# Shaping a minibinder for an ABC transporter ATPase

Our target is the ATPase component of an ABC-type transporter from Actinomycetes.

Target sequence: MAIIECEDITVRHPHAPTPAVSGLSTFVEQGEWLNIVGPNGCGKSTLLHAFAQVLSLESGRLKMGEGDVEKHFAFGLKAAKQRRFFARTVALMPQNPTIPAGLSVFDYVLLGRHPHSYAPGRADDEIVKRCLADLKLEHFSDRGLDELSGGERQRVSLARALAQEPRIVLLDEPTSALDIGHAQETLELIDAIRHRLGLTVIAAMHDLTLTAQYGDRVLMMNGGRKVFEGTAAEVLTAQRISEIYDATVIVEVIDGRPVVIPQRSH

Starting binder: MKKKKKKKRQQRYPRAIVKYVRSPLRQNRDEDDDEDGLSFDVLFLIDQLRYFLEQNDDDDEDVEEVIREVER

A model of the two together, with the target as the first chain:
């Protein structure tokens, strides 16, 4: 059963002369991990922000869970009820999380409880502690966000998203600040949490080899449009990567998974 | 003792909201903020600040100012 259904969606940033996402159709099954790939500026983050309802649709239809997404945000009581429904359904880990001065890790993750309580209490504290433990962050609880590395802040941002108890987690380049060991650990934790809770994961991914190692399907974008979709092996071919990324690579398939290897010009 | 603990806790969460909301407004003034307005979690947090103001007898000018800045 699809938990996300996109039909010809178009998304434009305010005042932009052209859409950042144009006529995109896809679906995501419940519990699936979809990776979105493509060159910088191709619309990956814009698509995630439309799913997160940070950006409105210009046209098309989007359904998430059992709820149709309205094309425009509104303020007021009616909008507040709609925002609460989707905040219990979808959570975003942004690429560059805000770094508030003097806010502790615990208090930052507690902000993720907003869809469930106007005045978080002990039950919400226990959920926050659990989210921190799930991501191996329990030792950072009392630290200020400004005391953390970029990679630690990214993992804390993921903890805040999980504190919403969503059905869908949107990850905007979740490993961009991490070395290979920390990137592997983070993706392993996400996958374990996904299977334990039955979460649907949509990740905008930079590293094409990690894209092949983690997740179920790949959606490749270029110029704001979907250009390929399928398994990592079907999508991540040397020819397609070279054309779309304007790069020189070879691709080796190891244990059924593509490994993308940049080649020097000689 | 329980009353005192509850009062201190009630102030902690609204303060965390103010700190969070003001960081993007102060640090990202020069960035392109016209990406269809603010993120959806900020709008929820503002609704929670309004709830906080309704529950307090005292004015909280920081909370009121943050709400005005977001709604502008």
């Amino acid at each position: 059963m699809a938990i996300i259904e996109c039909e010809d969606i178009t998304v434009r940033h305010p005042h932009a002369p052209t859409p950042a996402v144009s006529g995109l159709s896809t679906f995501v099954e419940q519990g699936e991990w979809l990776n979105i790939v493509g060159p910088n500026g191709c619309g990956k983050s814009t698509l995630l922000h439309a799913f997160a309802q940070v950006l409105s649709l210009e046209s098309g239809r989007l359904k998430m869970g059992e709820g149709d997404v309205e094309k425009h945000f509104a303020f007021g009581l009616k909008a507040a009820k709609q925002r609460r429904f989707f905040a219990r359904t979808v959570a975003l880990m942004p690429q560059n999380p805000t770094i508030p001065a003097g806010l502790s890790v615990f208090d930052y993750v507690l902000l993720g409880r907003h869809p469930h309580s106007y005045a978080p209490g002990r039950a919400d504290d226990e959920i926050v502690k659990r989210c921190l433990a799930d991501l191996k962050l329990e030792h950072f609880s009392d630290r200020g966000l400004d005391e953390l590395s970029g990679g630690e802040r990214q993992r804390v941002s993921l903890a805040r998203a999980l504190a919403q108890e969503p059905r869908i987690v949107l990850l905007d380049e979740p490993t961009s600040a991490l070395d290979i060991g920390h990137a592997q650990e983070t993706l392993e934790l996400i996958d374990a949490i996904r299977h334990r809770l039955g979460l649907t994961v949509i990740a905008a991914m930079h590293d094409l080899t990690l894209t092949a190692q983690y997740g179920d399907r790949v959606l490749m974008m270029n110029g704001g449009r979907k250009v390929f979709e399928g398994t990592a092996a079907e999508v991540l071919t040397a020819q397609r990567i070279s054309e779309i990324y304007d790069a020189t690579v070879i691709v080796e398939v190891i244990d059924g998974r593509p490994v993308v290897i940049p080649q020097r010009s000689h | 003792m329980k009353k005192k603990k509850k009062k201190k806790r009630q102030q902690r969460y609204p303060r965390a909201i103010v700190k969070y909301v003001r960081s993007p407004l102060r640090q990202n003034r020069d960035e392109d903020d016209d990406e269809d307005g603010l993120s959806f979690d900020v709008l929820f947090l503002i609704d929670q600040l309004r709830y906080f103001l309704e529950q307090n007898d005292d004015d909280d000018e920081d909370v009121e100012e943050v709400i005005r800045e977001v709604e502008r």

Every structure and outcome here is a prediction, with no measured affinity behind it.

## Step 1

We begin with three binder swaps: arginine 12 to lysine and tyrosine 13 to leucine in the first helix, and serine 39 to methionine in a loop. The model cannot place the starting binder reliably, so none has known partners.

Predicted binding is weaker. Placement stays uncertain, leaving no contacts to explain why, and the start remains our working design.

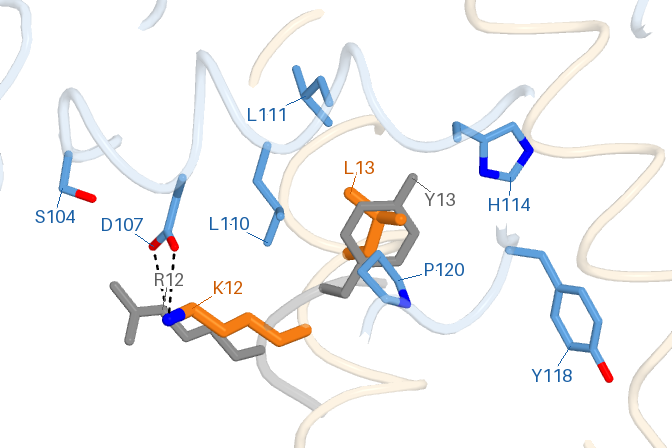
Tyrosine 13 to leucine and arginine 12 to lysine near target Asp107, Leu110 and Leu111, with old side chains gray, new ones orange and target residues blue. Dashes in these pictures mark polar contacts in a single prediction; the discussion ignores those that don't recur across predictions.

## Step 2

Now take tyrosine 20 to leucine, aspartate 41 to glutamate and aspartate 62 to asparagine, in the binder's first, second and third helices respectively. Their partners are likewise unknown.

The variant is inferior by the score, and we drop it. Again, there is no trustworthy complex to interpret.

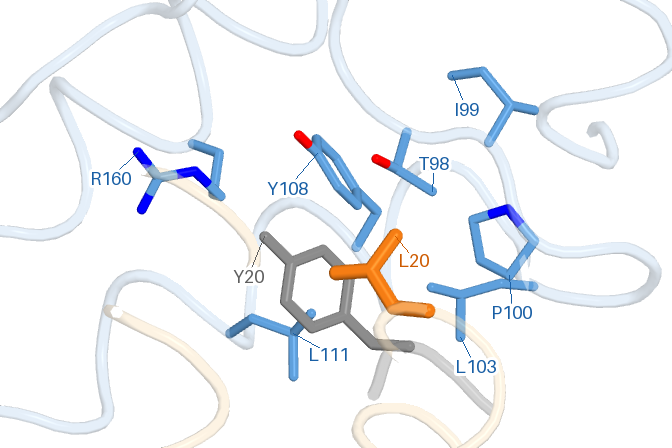
Tyrosine 20 to leucine, with target Pro100, Tyr108 and Leu111.

## Step 3

In the binder's second helix, still without established contacts, we change aspartate 41 to serine, leucine 43 to isoleucine and leucine 45 to glutamine.

These swaps are expected to reduce affinity and are discarded. They remove a charge and a hydrophobic side chain, but the unsettled placement hides which matters.

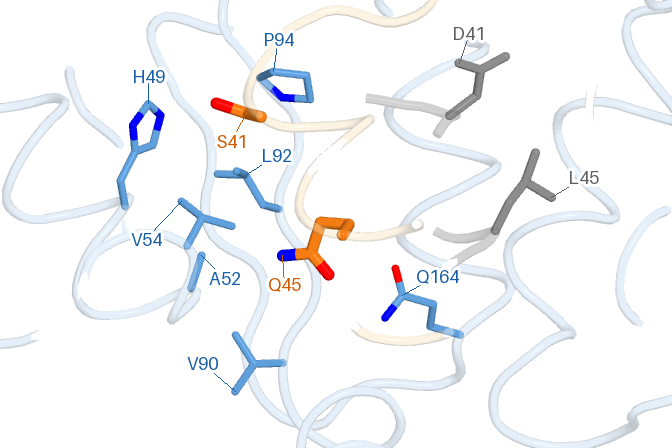
Aspartate 41 to serine and leucine 45 to glutamine near target Val54, Leu92 and Pro94, with the old binder laid onto the new pose.

## Step 4

Each of the binder's first two helices gains a ring: isoleucine 17 to phenylalanine and leucine 43 to phenylalanine. Neither old residue has a known partner.

By the model, this version is less likely to bind. The added bulk brings no definite docking, so we stay with the start.

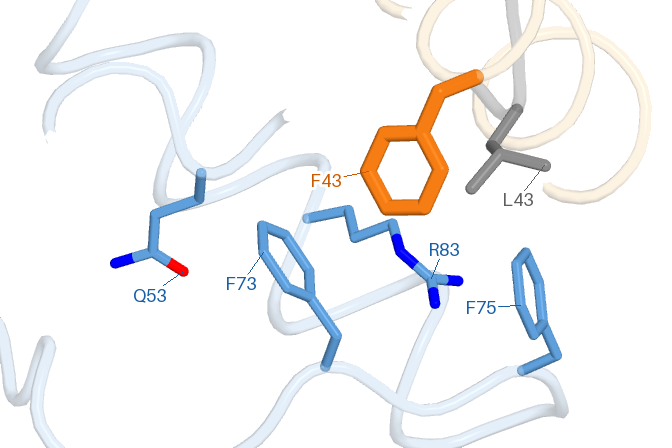
Leucine 43 to phenylalanine, with target Phe73, Phe75 and Arg83.

## Step 5

Next come tyrosine 13 to phenylalanine in the binder's first helix, aspartate 32 to glycine in the loop, and phenylalanine 44 to valine in the second helix, again with no earlier contacts to consult.

Predicted binding is stronger, and this becomes the working design. We now have a credible complex. Binder Phe13 nestles against target Leu110, Leu111, His114 and Pro120, while binder Val44 meets target Arg83 and His114. Gly32 has no lasting partner. The ring suits that largely nonpolar patch, and the smaller valine may let its helix approach, but we cannot divide the credit.

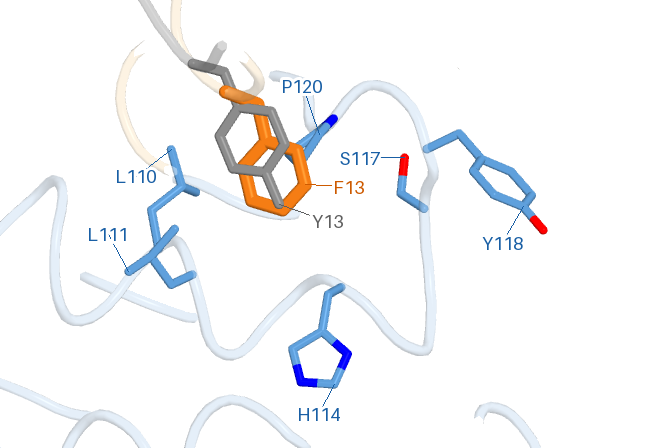
Tyrosine 13 to phenylalanine among target Leu110, Leu111, His114 and Pro120.

## Step 6

Consider arginine 12 to aspartate and aspartate 47 to glutamine. Binder Arg12 rests on target Phe106 and forms a salt bridge with Asp107. Binder Asp47 touches target Ala80 and pairs with Arg83.

The model predicts weaker binding and no longer settles on a placement, so we keep neither swap. A likely reason is that both salt bridges go, and position 12 would face Asp107 with the same charge.

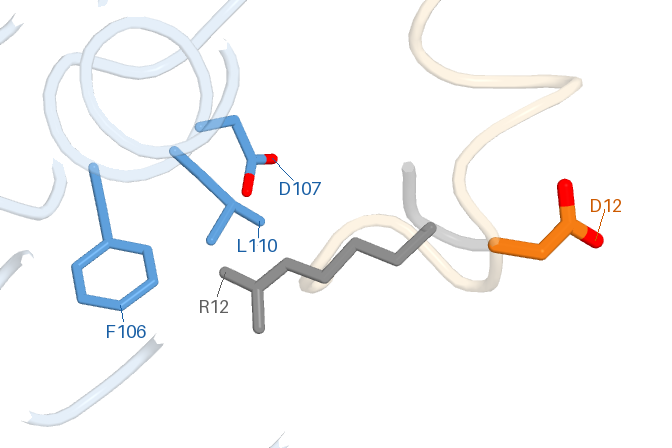
Arginine 12 to aspartate near target Phe106 and Asp107, with the variant laid onto the earlier pose.

## Step 7

Here we have tyrosine 20 to histidine and leucine 45 to threonine. Binder Tyr20 lies against target Pro100, Tyr108 and Leu111 and hydrogen-bonds to Arg160. Binder Leu45, in the second helix, leans on target His114.

Expected affinity falls sharply, and the working design stands. The docking becomes uncertain, perhaps because both replacements are smaller and more polar, covering less of the target's nonpolar surface.

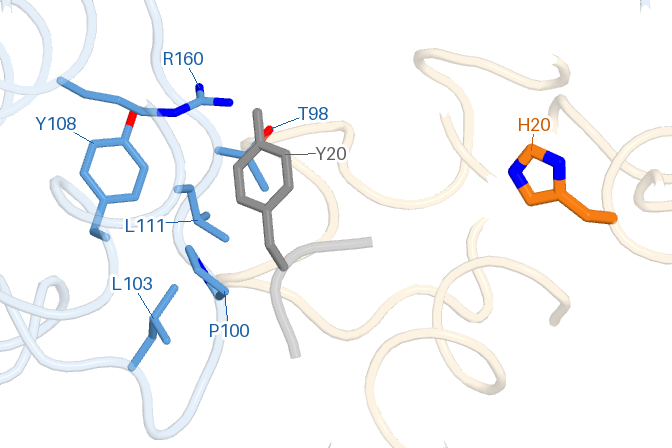
Tyrosine 20 to histidine near target Pro100, Tyr108 and Arg160, with the variant laid onto the earlier pose.

## Step 8

The swaps are phenylalanine 13 to tyrosine, tyrosine 20 to glutamate and phenylalanine 40 to glutamine. Binder Phe13 and Tyr20 flank target Leu111, while binder Phe40, in the second helix, contacts target Gln53, Val54, Phe73 and Arg83.

This combination is inferior by the score and is set aside. No reliable complex forms. Putting glutamate's charge against nonpolar residues could be costly, although the other swaps may contribute.

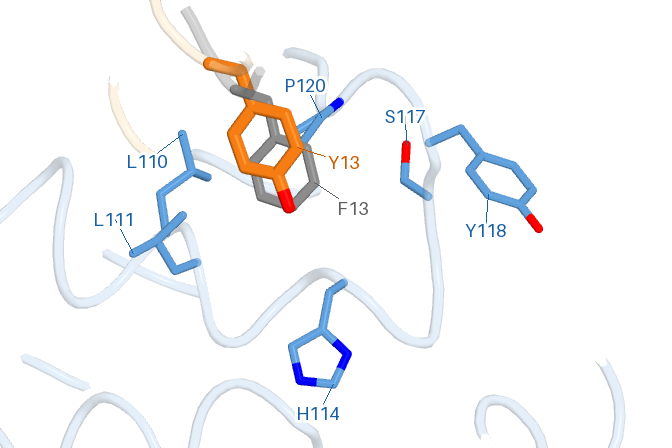
Phenylalanine 13 to tyrosine, with target Leu110, Leu111 and Pro120.

## Step 9

Now look at arginine 9 to glutamate, leucine 45 to lysine and aspartate 47 to tyrosine. Binder Arg9, in the first helix, hydrogen-bonds to the backbone of target Pro120 and Gly121 and pairs with Asp125. Binder Leu45 and Asp47 meet target His114 and Arg83 respectively.

The variant is much less likely to bind, by the model, and we leave it. Its placement is unresolved. Plausibly, Glu9 repels target Asp125, Tyr47 forfeits a salt bridge, and Lys45 brings charge to a nonpolar contact.

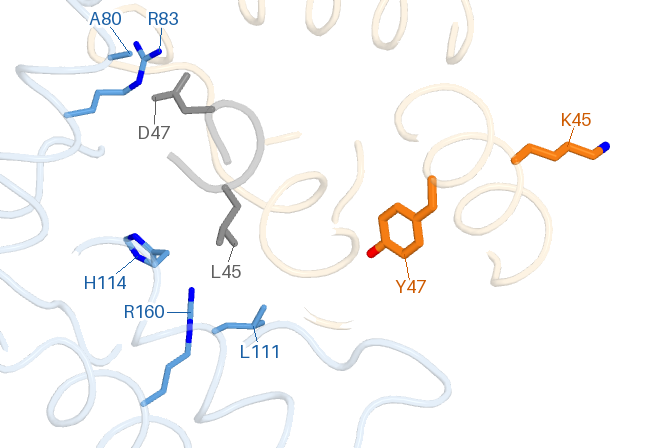
Aspartate 47 to tyrosine and leucine 45 to lysine near target Arg83 and His114, with the variant laid onto the earlier pose.

## Step 10

We change arginine 9 to asparagine, tyrosine 20 to methionine and leucine 45 to aspartate. These binder residues currently engage target Asp125, the Pro100 patch and His114, respectively.

Predicted binding is far weaker, so nothing carries forward. The model loses its docking, and asparagine's short reach, the missing ring and the charge replacing leucine are all possible causes.

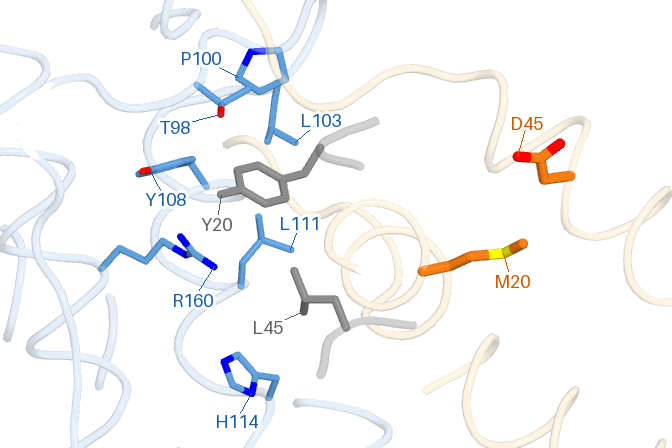
Tyrosine 20 to methionine and leucine 45 to aspartate near target Pro100, Leu111 and His114, with the variant laid onto the earlier pose.

## Step 11

Both swaps lie in the binder's second helix: phenylalanine 40 to asparagine and glutamine 48 to asparagine. Phe40 contacts target Gln53, Val54, Phe73 and Arg83. Gln48 touches target His114 and Tyr118 and hydrogen-bonds to the His114 backbone.

The pair is expected to enhance affinity greatly, giving us a new working design. Binder Asn40 hydrogen-bonds to the backbone of target Arg83. Asn48 keeps the His114 bond and adds one to target Arg84, and binder Asp41 now bonds to His114 too. Meanwhile, binder Arg9 and Tyr20 lose their bonds to target Pro120 and Arg160. Short amides may seat this helix more closely, though neither swap is tested alone.

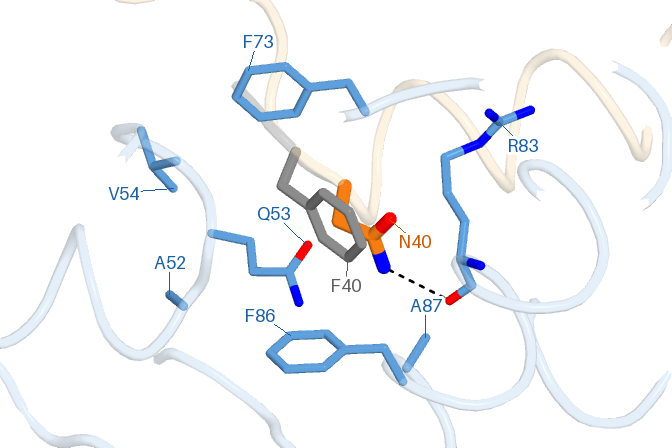
Phenylalanine 40 to asparagine, with target Val54, Phe73 and Arg83.

## Step 12

Take arginine 12 to glutamate, lysine 19 to proline and leucine 43 to methionine. Binder Arg12 pairs with target Asp107. Binder Lys19, in the first helix, bonds to the backbone of target Gly102 and touches Leu103. Binder Leu43 rests on target Arg83.

By the score, the result is far inferior, and we discard it. No dependable placement survives. Charge reversal opposite Asp107 is again suspect, and proline, lacking a backbone NH, may disrupt the helix.

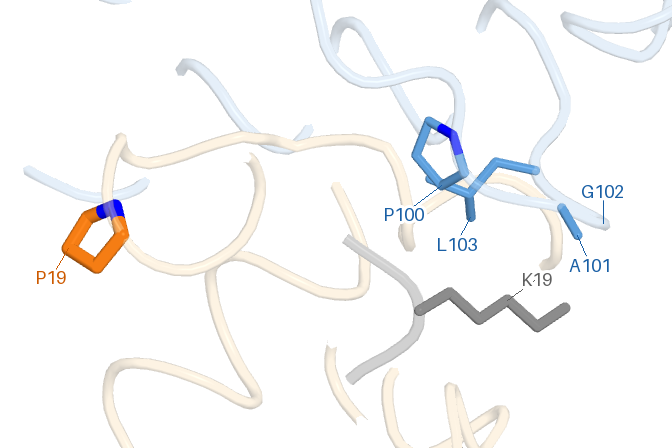
Lysine 19 to proline near target Gly102 and Leu103, with the variant laid onto the earlier pose.

## Step 13

Next are tyrosine 20 to isoleucine and, in the loop, aspartate 34 to histidine and aspartate 36 to glutamine. Binder Tyr20 covers target Pro100, Tyr108 and Leu111. Binder Asp34 grazes target Pro14 and His15, while Asp36 bonds to target His13 and touches Leu55.

A large drop in affinity is predicted, so the working design holds. The complex becomes uncertain. Isoleucine is hydrophobic, but may be a poor substitute for a broad, flat ring; the loop swaps could also matter.

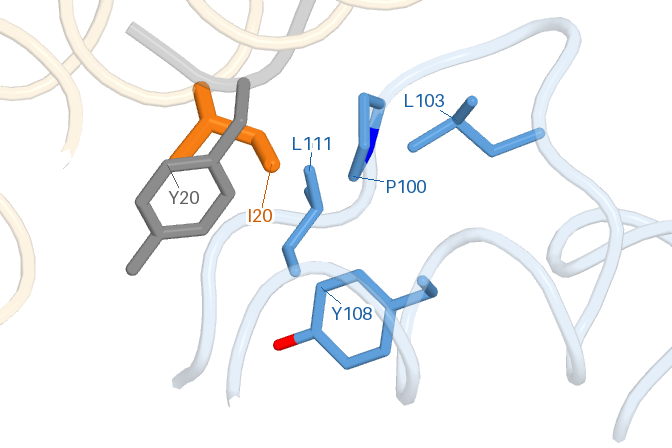
Tyrosine 20 to isoleucine, with target Pro100, Tyr108 and Leu111.

## Step 14

We return to phenylalanine 13 to tyrosine, now with serine 23 to alanine and aspartate 36 to serine. Binder Phe13 occupies the target's Leu111 patch, Ser23 in the same helix brushes target Thr98, and Asp36 holds target His13 and Leu55.

Predicted binding is essentially unchanged, and we retain the working design. Binder Tyr13 contacts target Leu111, Ala119 and Pro120, Ala23 still skims Thr98, and Ser36 has no steady partner. Apparently either ring serves at position 13 here, and the Asp36 contacts are dispensable.

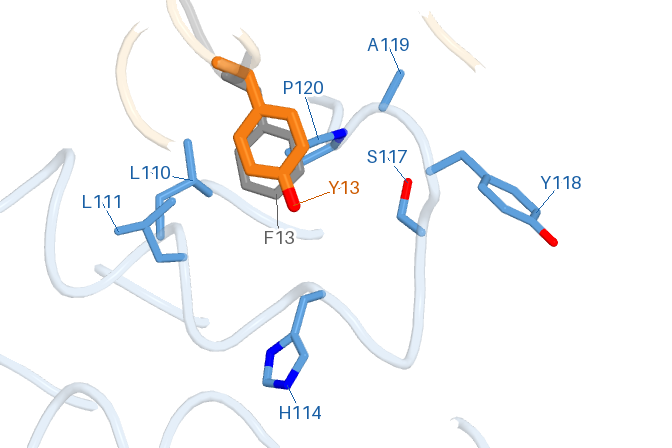
Phenylalanine 13 to tyrosine, with target Leu111, Ala119 and Pro120.

## Step 15

The swaps are aspartate 33 to phenylalanine in the loop, with leucine 43 to arginine and tyrosine 51 to glutamate in the second helix. These binder residues touch target His15, Arg83 and Tyr118 respectively, Asp33 also through a backbone hydrogen bond.

The model finds this version more likely to bind, and we adopt it. Binder Glu51 keeps the Tyr118 contact and gains a salt bridge to target Arg84, while binder Phe13 also reaches Tyr118. Phe33 and Asp36 in the binder's loop lose their partners, and binder Arg43 puts a like charge beside target Arg83. The new bridge may outweigh those costs, but its effect is not isolated.

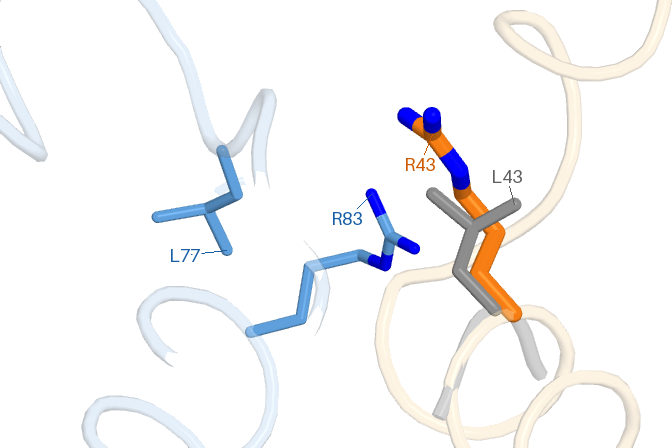
Leucine 43 to arginine, with target Leu77 and Arg83.

## What the target wants

The best design carries the swaps from steps 5, 11 and 15. Its predicted binding is far stronger than the start's, with a confidently modelled interface.

Final binder: MKKKKKKKRQQRFPRAIVKYVRSPLRQNRDEGFDEDGLSNDVRVLIDNLREFLEQNDDDDEDVEEVIREVER

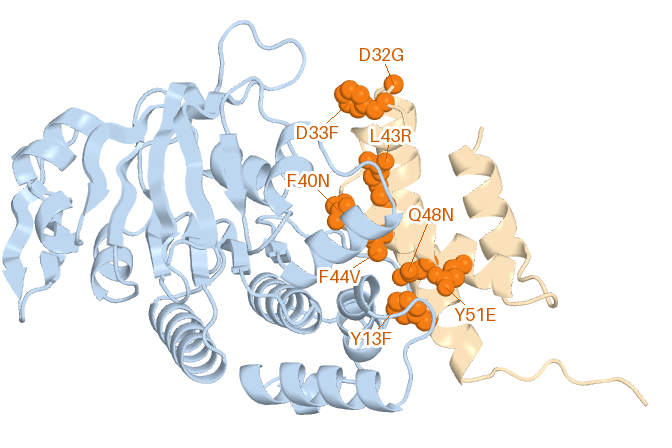
The final complex, with the target pale blue, the binder pale orange and side chains that differ from the start as orange spheres.

Because the swaps come in groups, our advice for each position is an inference. On the binder's first helix, the predictions favor arginines at 9 and 12, facing target Asp125 and Asp107, and lysine at 19, reaching the Gly102 backbone. They favor aromatic rings over the nonpolar surface around target Leu111: phenylalanine or tyrosine at 13, and tyrosine at 20.

On the second helix, they favor compact valine at 44 and leucine at 45 against target His114, with asparagines at 40 and 48 bonding to the target's backbone. Acidic residues at binder positions 41, 47 and 51 complement target Arg160, Arg83 and Arg84 respectively. The loop's contacts appear expendable.

The predictions argue against acids at binder positions 9 and 12, proline at 19, replacing Tyr20, polar or charged residues at 45, and giving up the negative charge at 47.